# A minibinder against a HIT family protein, side chain by side chain

The binder covers a largely acidic surface near the N-terminus of a HIT family protein from Bacillaceae, where a short helix runs into an exposed loop and then a strand. It is a 94-residue minibinder that meets this surface with its strands and their connecting loops.

Target sequence: MYQETCPYCNIHADEEQNVVFENETCYFIQKESEQQILQGSGLIIPKQHKQNVFELSDQEWMDSRELLAAAKERLDTKYSPDGYSVGWNTGRAGGQSIFHAHLHVIPRFKDEPLAGRGIRYWIKQEANRRN

Starting binder: SMEEKLKRAEEIVEFLRREAGVEFEAKIRPIGEQVSVRIEVSLEDIEKMVKVVREKIFPGVKPKESPSHLNFGDPEELQVRFNYVKRVVVIIIR

All structures and shifts in binding described here are computed, and none has been checked by measurement. Each variant is compared with the parent, the best design so far, and its changes are carried forward only where I say so. Changes are always in the binder, and the target's residues are marked as such.

## K86R

K86, in a binder loop, rests against target N10 and A13. My guess is that K86R weakens binding. The variant cannot be placed reliably on the target. Since the charge is preserved, arginine's broader tip may be the difficulty.

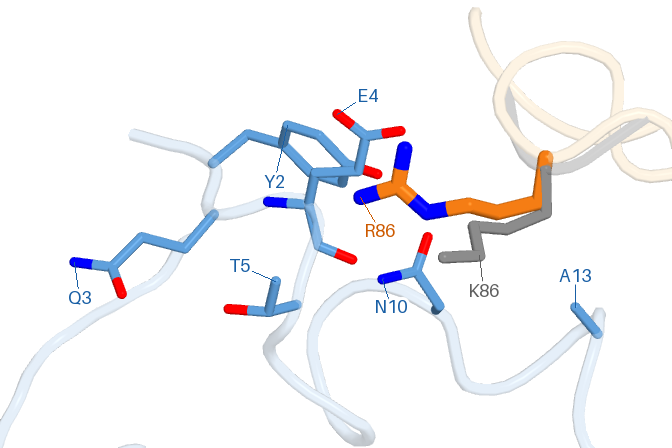
K86R overlaid on the parent's pose, with the old side chain gray, the new one orange, and target residues including E4, N10 and A13 blue. Throughout, dashed lines are the polar contacts of just the one model drawn; the text counts only contacts that most of the models share.

## R38F

R38, on the second strand, forms a salt bridge with target E15 and a hydrogen bond to the backbone of target A13. The complex bearing R38F is likely looser than the parent's. No dependable arrangement emerges, but a phenyl ring can supply neither polar interaction.

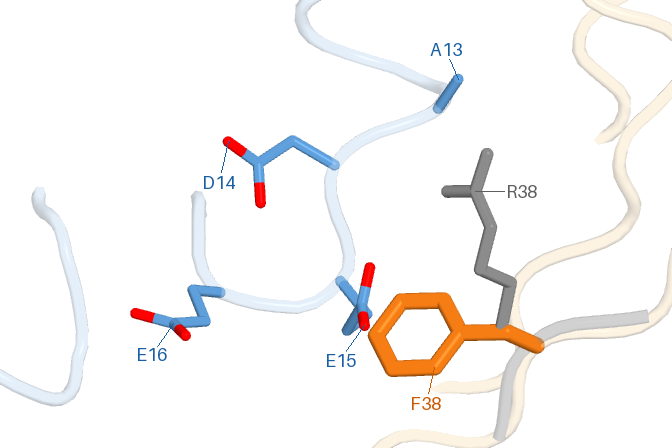
R38F overlaid on the parent's pose, beside target A13 through E16.

## R81H

From the fifth strand, R81 lies against target H12 and hydrogen-bonds to the backbone of target H12, D14 and Q17. For R81H, the prediction is that binding worsens. Its contacts are uncertain, though histidine is probably too short to span those backbone groups.

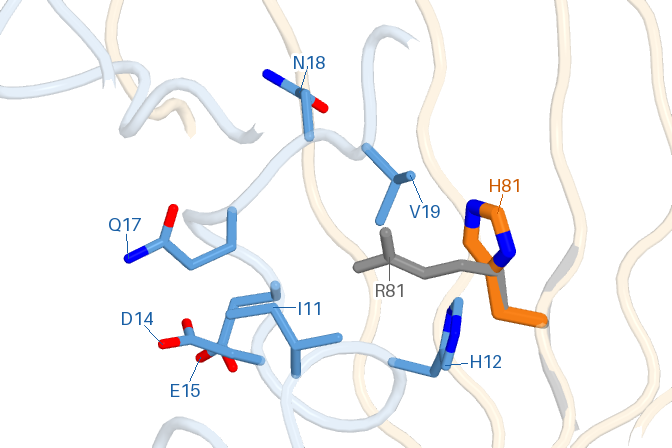
R81H superimposed on the parent, near target H12, D14 and Q17.

## R38A

This change truncates the arginine that links target A13 and E15. With R38A applied, binding is presumably reduced. The model settles on no clear placement. As both a small and a bulky replacement fare worse, lost arginine chemistry is a likelier cause than crowding.

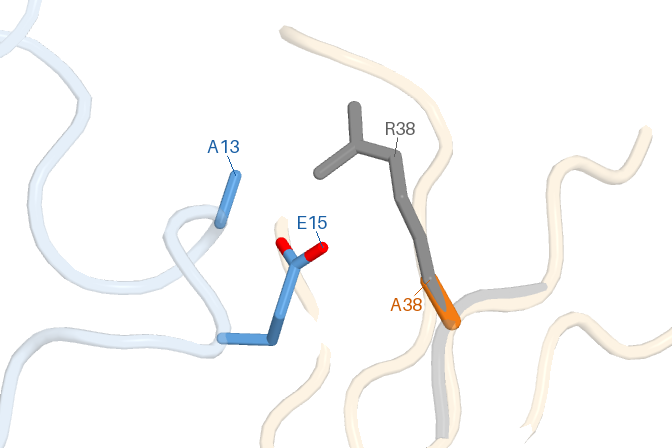
R38A superimposed on the parent, with target A13 and E15.

## I31F

I31, on the first strand, sits against target E16 and E32. As a result of I31F, predicted affinity decreases. There is no trustworthy geometry to inspect, but the ring may be too large for the space beside those glutamates.

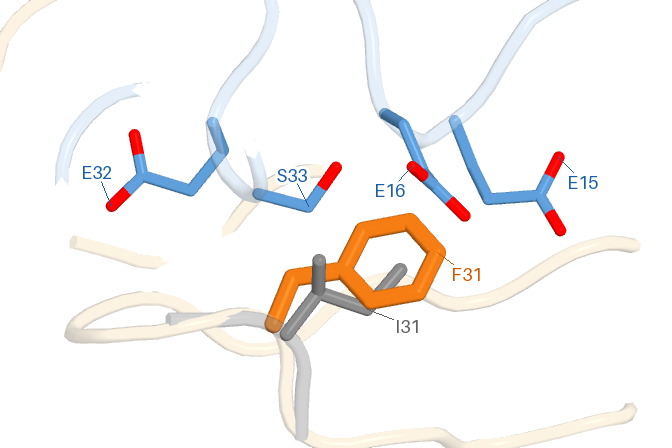
I31F set on the parent's pose, among target E15, E16, E32 and S33.

## R81F

Here a ring replaces the arginine that touches target H12 and bonds to the nearby backbone. R81F is expected to leave a weaker binder. Its placement is unresolved, and any stacking on the target histidine seems unable to repay the lost hydrogen bonds.

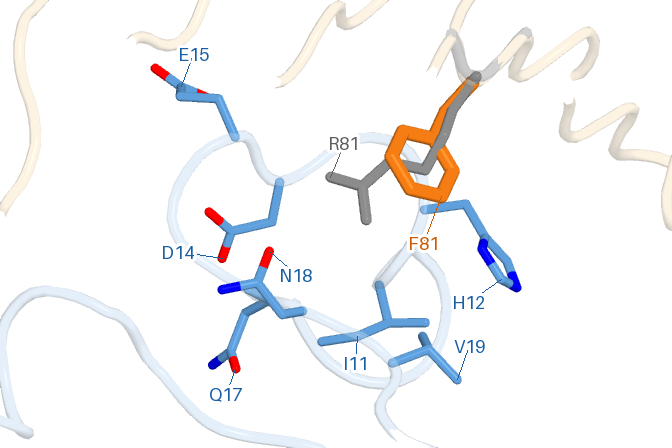
R81F set on the parent's pose, near target H12, D14, Q17 and N18.

## S66Y

S66, on the third strand, makes no consistent contact with the target. My guess is that S66Y strengthens binding greatly, and this variant becomes the parent.

The tyrosine lies against target H12 and E22 and hydrogen-bonds to that glutamate. It probably succeeds by crossing a gap that serine cannot, burying surface with its ring while offering a hydroxyl to the carboxylate. Elsewhere, P75 and R81 pick up target N18, while V85 loses target Y2.

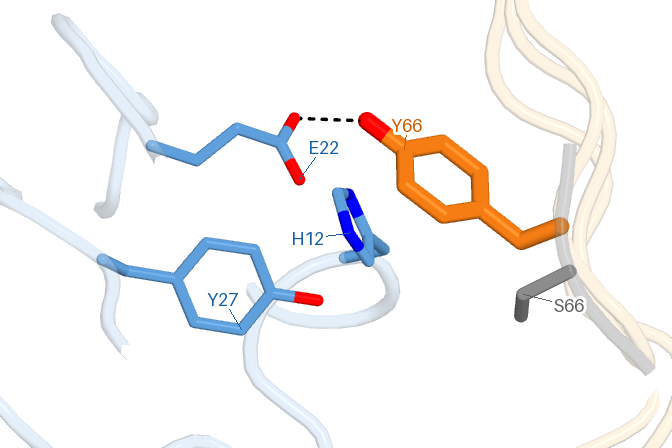
S66Y with target H12, E22 and Y27.

## R81E

In this parent, R81 hydrogen-bonds to target N18 and the backbone of target D14 and Q17. The complex bearing R81E is likely far looser. No credible bound structure results. Glutamate cannot donate those bonds, and the acidic surroundings presumably repel it.

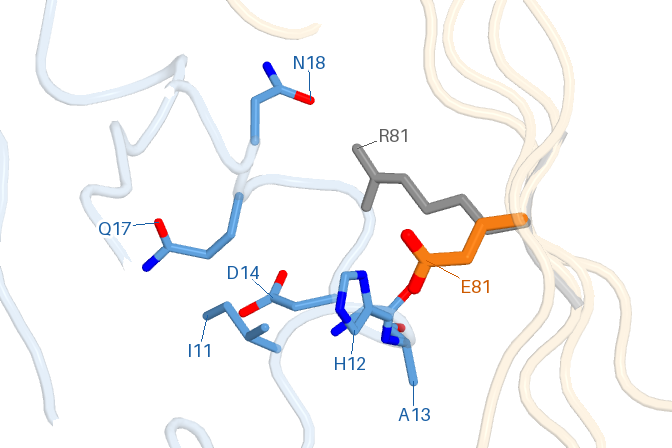
R81E overlaid on the parent's pose, beside target H12, D14, Q17 and N18.

## Q34R/P75G

Q34, on the second strand, hydrogen-bonds to target N18 and the backbone of target E15, and touches target E32. The loop residue P75 leans on target N18. For Q34R/P75G, the prediction is that binding worsens sharply.

The binder's position becomes uncertain. Glycine could remove packing and loosen the loop, but this pair alone cannot apportion the damage.

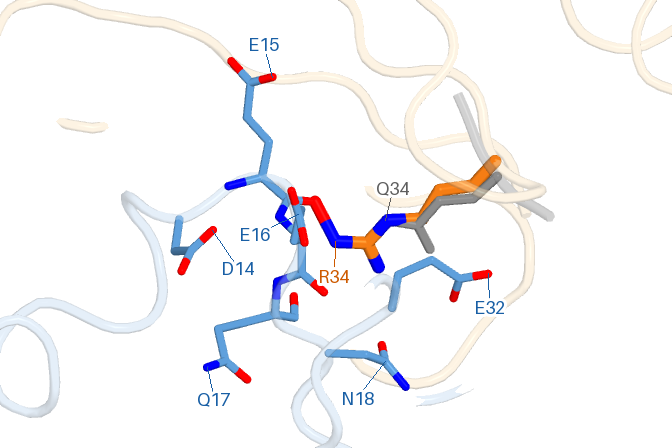
The Q34R change of this pair, with target E15, N18 and E32.

## Q34R

Now the glutamine contacting target E15, N18 and E32 changes alone. With Q34R applied, binding is presumably reduced.

Arginine keeps those contacts and adds a salt bridge to target E32, but R81 loses its hydrogen bond to target N18. The extra charge pair may not compensate for disturbing that neighbor. The loss is smaller than with Q34R/P75G, suggesting that the glycine carries a cost in that pair.

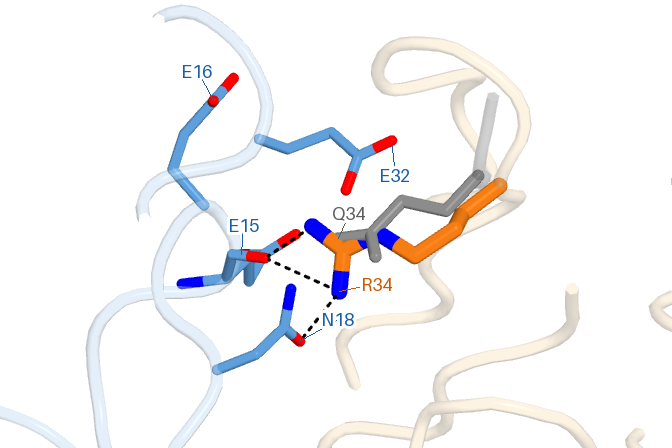
Q34R among target E15, E16, N18 and E32.

## E33K

E33, in a binder loop, hydrogen-bonds through its backbone to target E32. After E33K, predicted affinity holds about level, and the parent stays. Lysine makes the same backbone bond, so reversing the charge apparently buys nothing, even beside a glutamate.

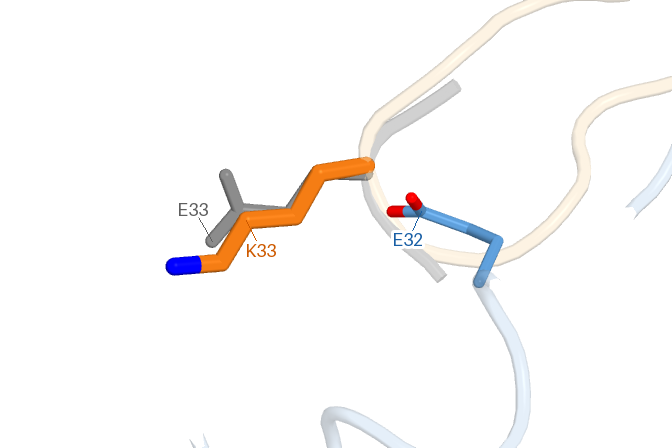
E33K next to target E32.

## N71V/N83A

N71, on the fourth strand, hydrogen-bonds to target H12, while N83, on the fifth, only grazes target A13. N71V/N83A is expected to leave a much stronger binder, and both changes are carried forward.

V71 now presses against target H12 and A83 against target A13, and V85 gains contact with target Y2 and E4. Small nonpolar groups probably let the sheet settle onto the helix without the cost of stripping water from amides. Neither change is tested alone, so the credit belongs to the pair.

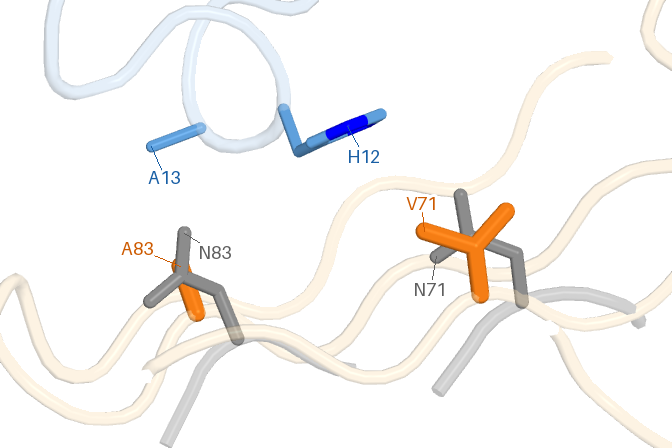
N71V/N83A facing target H12 and A13.

## E33N

E33 still meets target E32 through its main chain. My guess is that E33N weakens binding severely. The model finds no convincing way to seat this variant. Asparagine could make the same backbone bond, so the contacts do not explain the result.

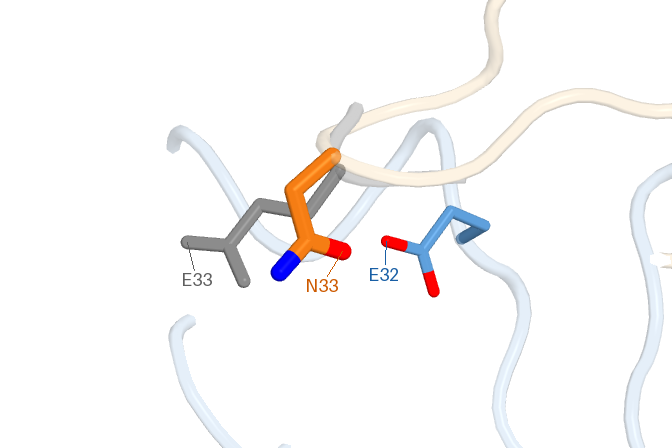
E33N superimposed on the parent, beside target E32.

## S68H

S68, in a binder loop, just brushes target Y2. The complex bearing S68H is likely tighter, and this variant becomes the parent.

Histidine rests against target Y2, plausibly because its ring offers the tyrosine more surface than serine does. P75 loses its contact with target N18, which suggests that this contact is dispensable here.

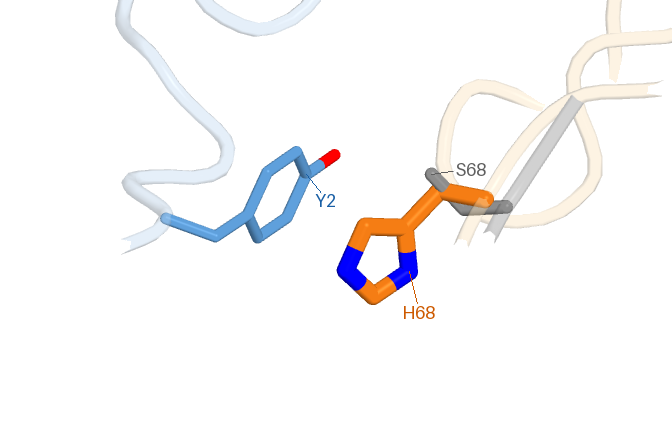
S68H with target Y2.

## R81V

R81 continues to touch target H12 and bond to target D14, Q17 and N18. For R81V, the prediction is that binding worsens greatly.

Valine keeps the contact with target H12 but makes none of the hydrogen bonds. Taken with histidine, phenylalanine and glutamate, it suggests that this site needs arginine's combination of reach, positive charge and hydrogen-bond donors.

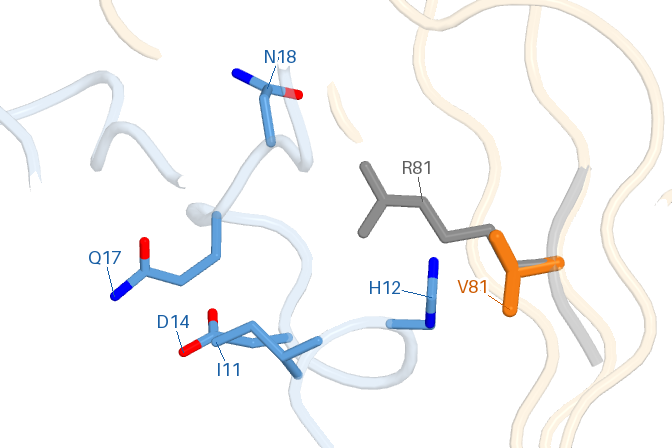
R81V near target H12, D14, Q17 and N18.

## Q34R/S36A

Q34 and S36, neighbors on one face of the second strand, both hydrogen-bond to the backbone of target E15, and Q34 also contacts target N18 and E32. With Q34R/S36A applied, binding is presumably maintained, and the parent is kept.

R34 forms a salt bridge with target E32, and A36 and I31 touch target E15. The hydrogen bonds from both changed positions disappear, as do the links from E33 and R94 to target E32 and from I31 to target S33. Alanine may help accommodate the arginine, but Q34R alone was tested in a different parent, so that reading is tentative.

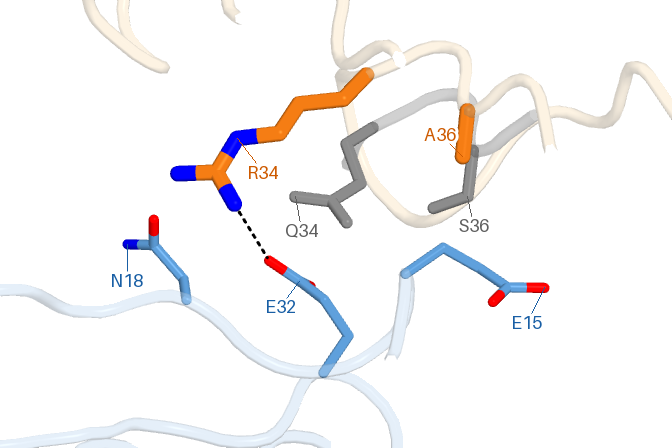
Q34R/S36A with target E15, N18 and E32.

## A83V

The methyl group of A83 sits against target A13. As a result of A83V, predicted affinity decreases.

Valine touches both target H12 and A13, P75 regains target N18, and R81 adds a bond to the backbone of target H12. These added contacts do not account for the loss. Perhaps the branched side chain strains a close fit between sheet and helix.

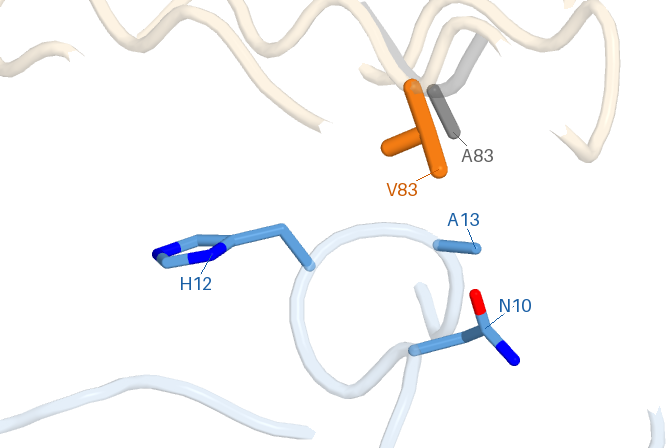
A83V beside target N10, H12 and A13.

## E33R

The parent's E33 contacts the target only through its backbone bond to target E32. E33R is expected to leave a much weaker binder. No reliable complex emerges. With lysine tolerated in an earlier parent and asparagine costly, neither charge nor size gives a simple explanation.

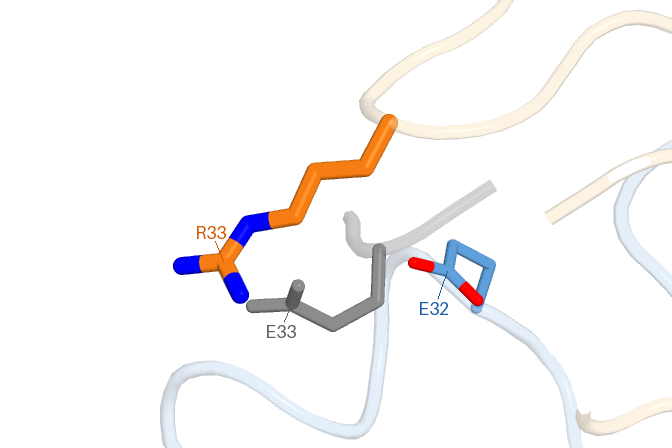
E33R set on the parent's pose, next to target E32.

## V90H

V90, on the sixth strand, nestles against target A13 and E15. My guess is that V90H weakens binding substantially.

Histidine keeps both contacts and adds a hydrogen bond to the backbone of target A13. However, R29 loses its salt bridge to target E16, I31 leaves target S33, and S36 no longer lies against target E15. The larger ring probably makes room for itself by shifting the neighboring strands.

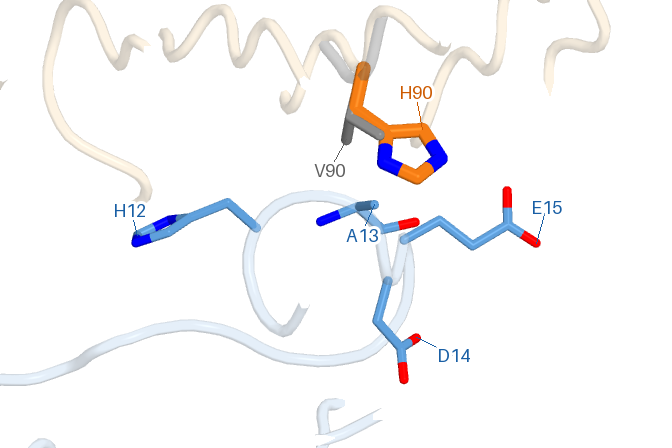
V90H with target H12 through E15.

## The resulting design and what the target wants

The best design of the series carries S66Y/S68H/N71V/N83A. It is predicted to bind far better than the start, and its interface is modelled with confidence.

Final binder: SMEEKLKRAEEIVEFLRREAGVEFEAKIRPIGEQVSVRIEVSLEDIEKMVKVVREKIFPGVKPKEYPHHLVFGDPEELQVRFAYVKRVVVIIIR

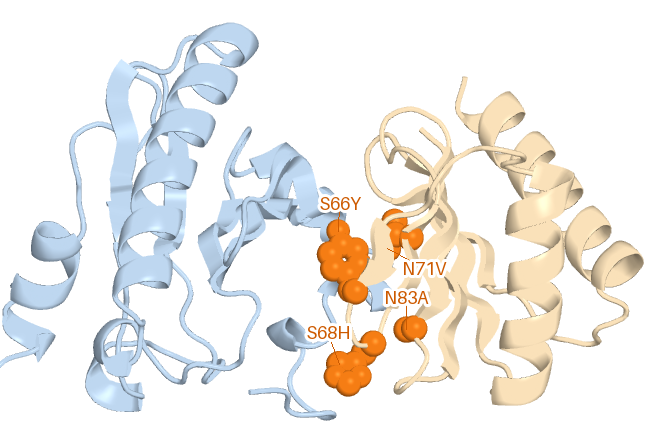
The whole final complex, with the target pale blue, the binder pale orange, and side chains that differ from the start as orange spheres.

The predictions favor a binder that offers hydrogen-bond donors and positive charge to the target's exposed backbone and carboxylates. R81 holds the backbone of target D14 and Q17, R38 links target A13 and E15, and every replacement tried at either position fares worse. Q34 and S36 add bonds to the target backbone, although R34 with A36 serves about as well. Around them, R29 pairs with target E15 and E16, K64 with target E22, and R94 with target E32, but these positions are not tested directly.

Around target H12 and A13, the predictions favor compact nonpolar side chains: V71 together with A83, and valine at binder position 90. Rings help where a serine falls short, with Y66 reaching target H12, E22 and Y27, and H68 reaching target Y2.

They disfavor extra bulk where the binder already fits, as in I31F, A83V, K86R and V90H, and they make glutamate the prudent choice at binder position 33. An added salt bridge or hydrogen bond is not enough to improve predicted binding, so each should be weighed against the neighboring contacts it disturbs.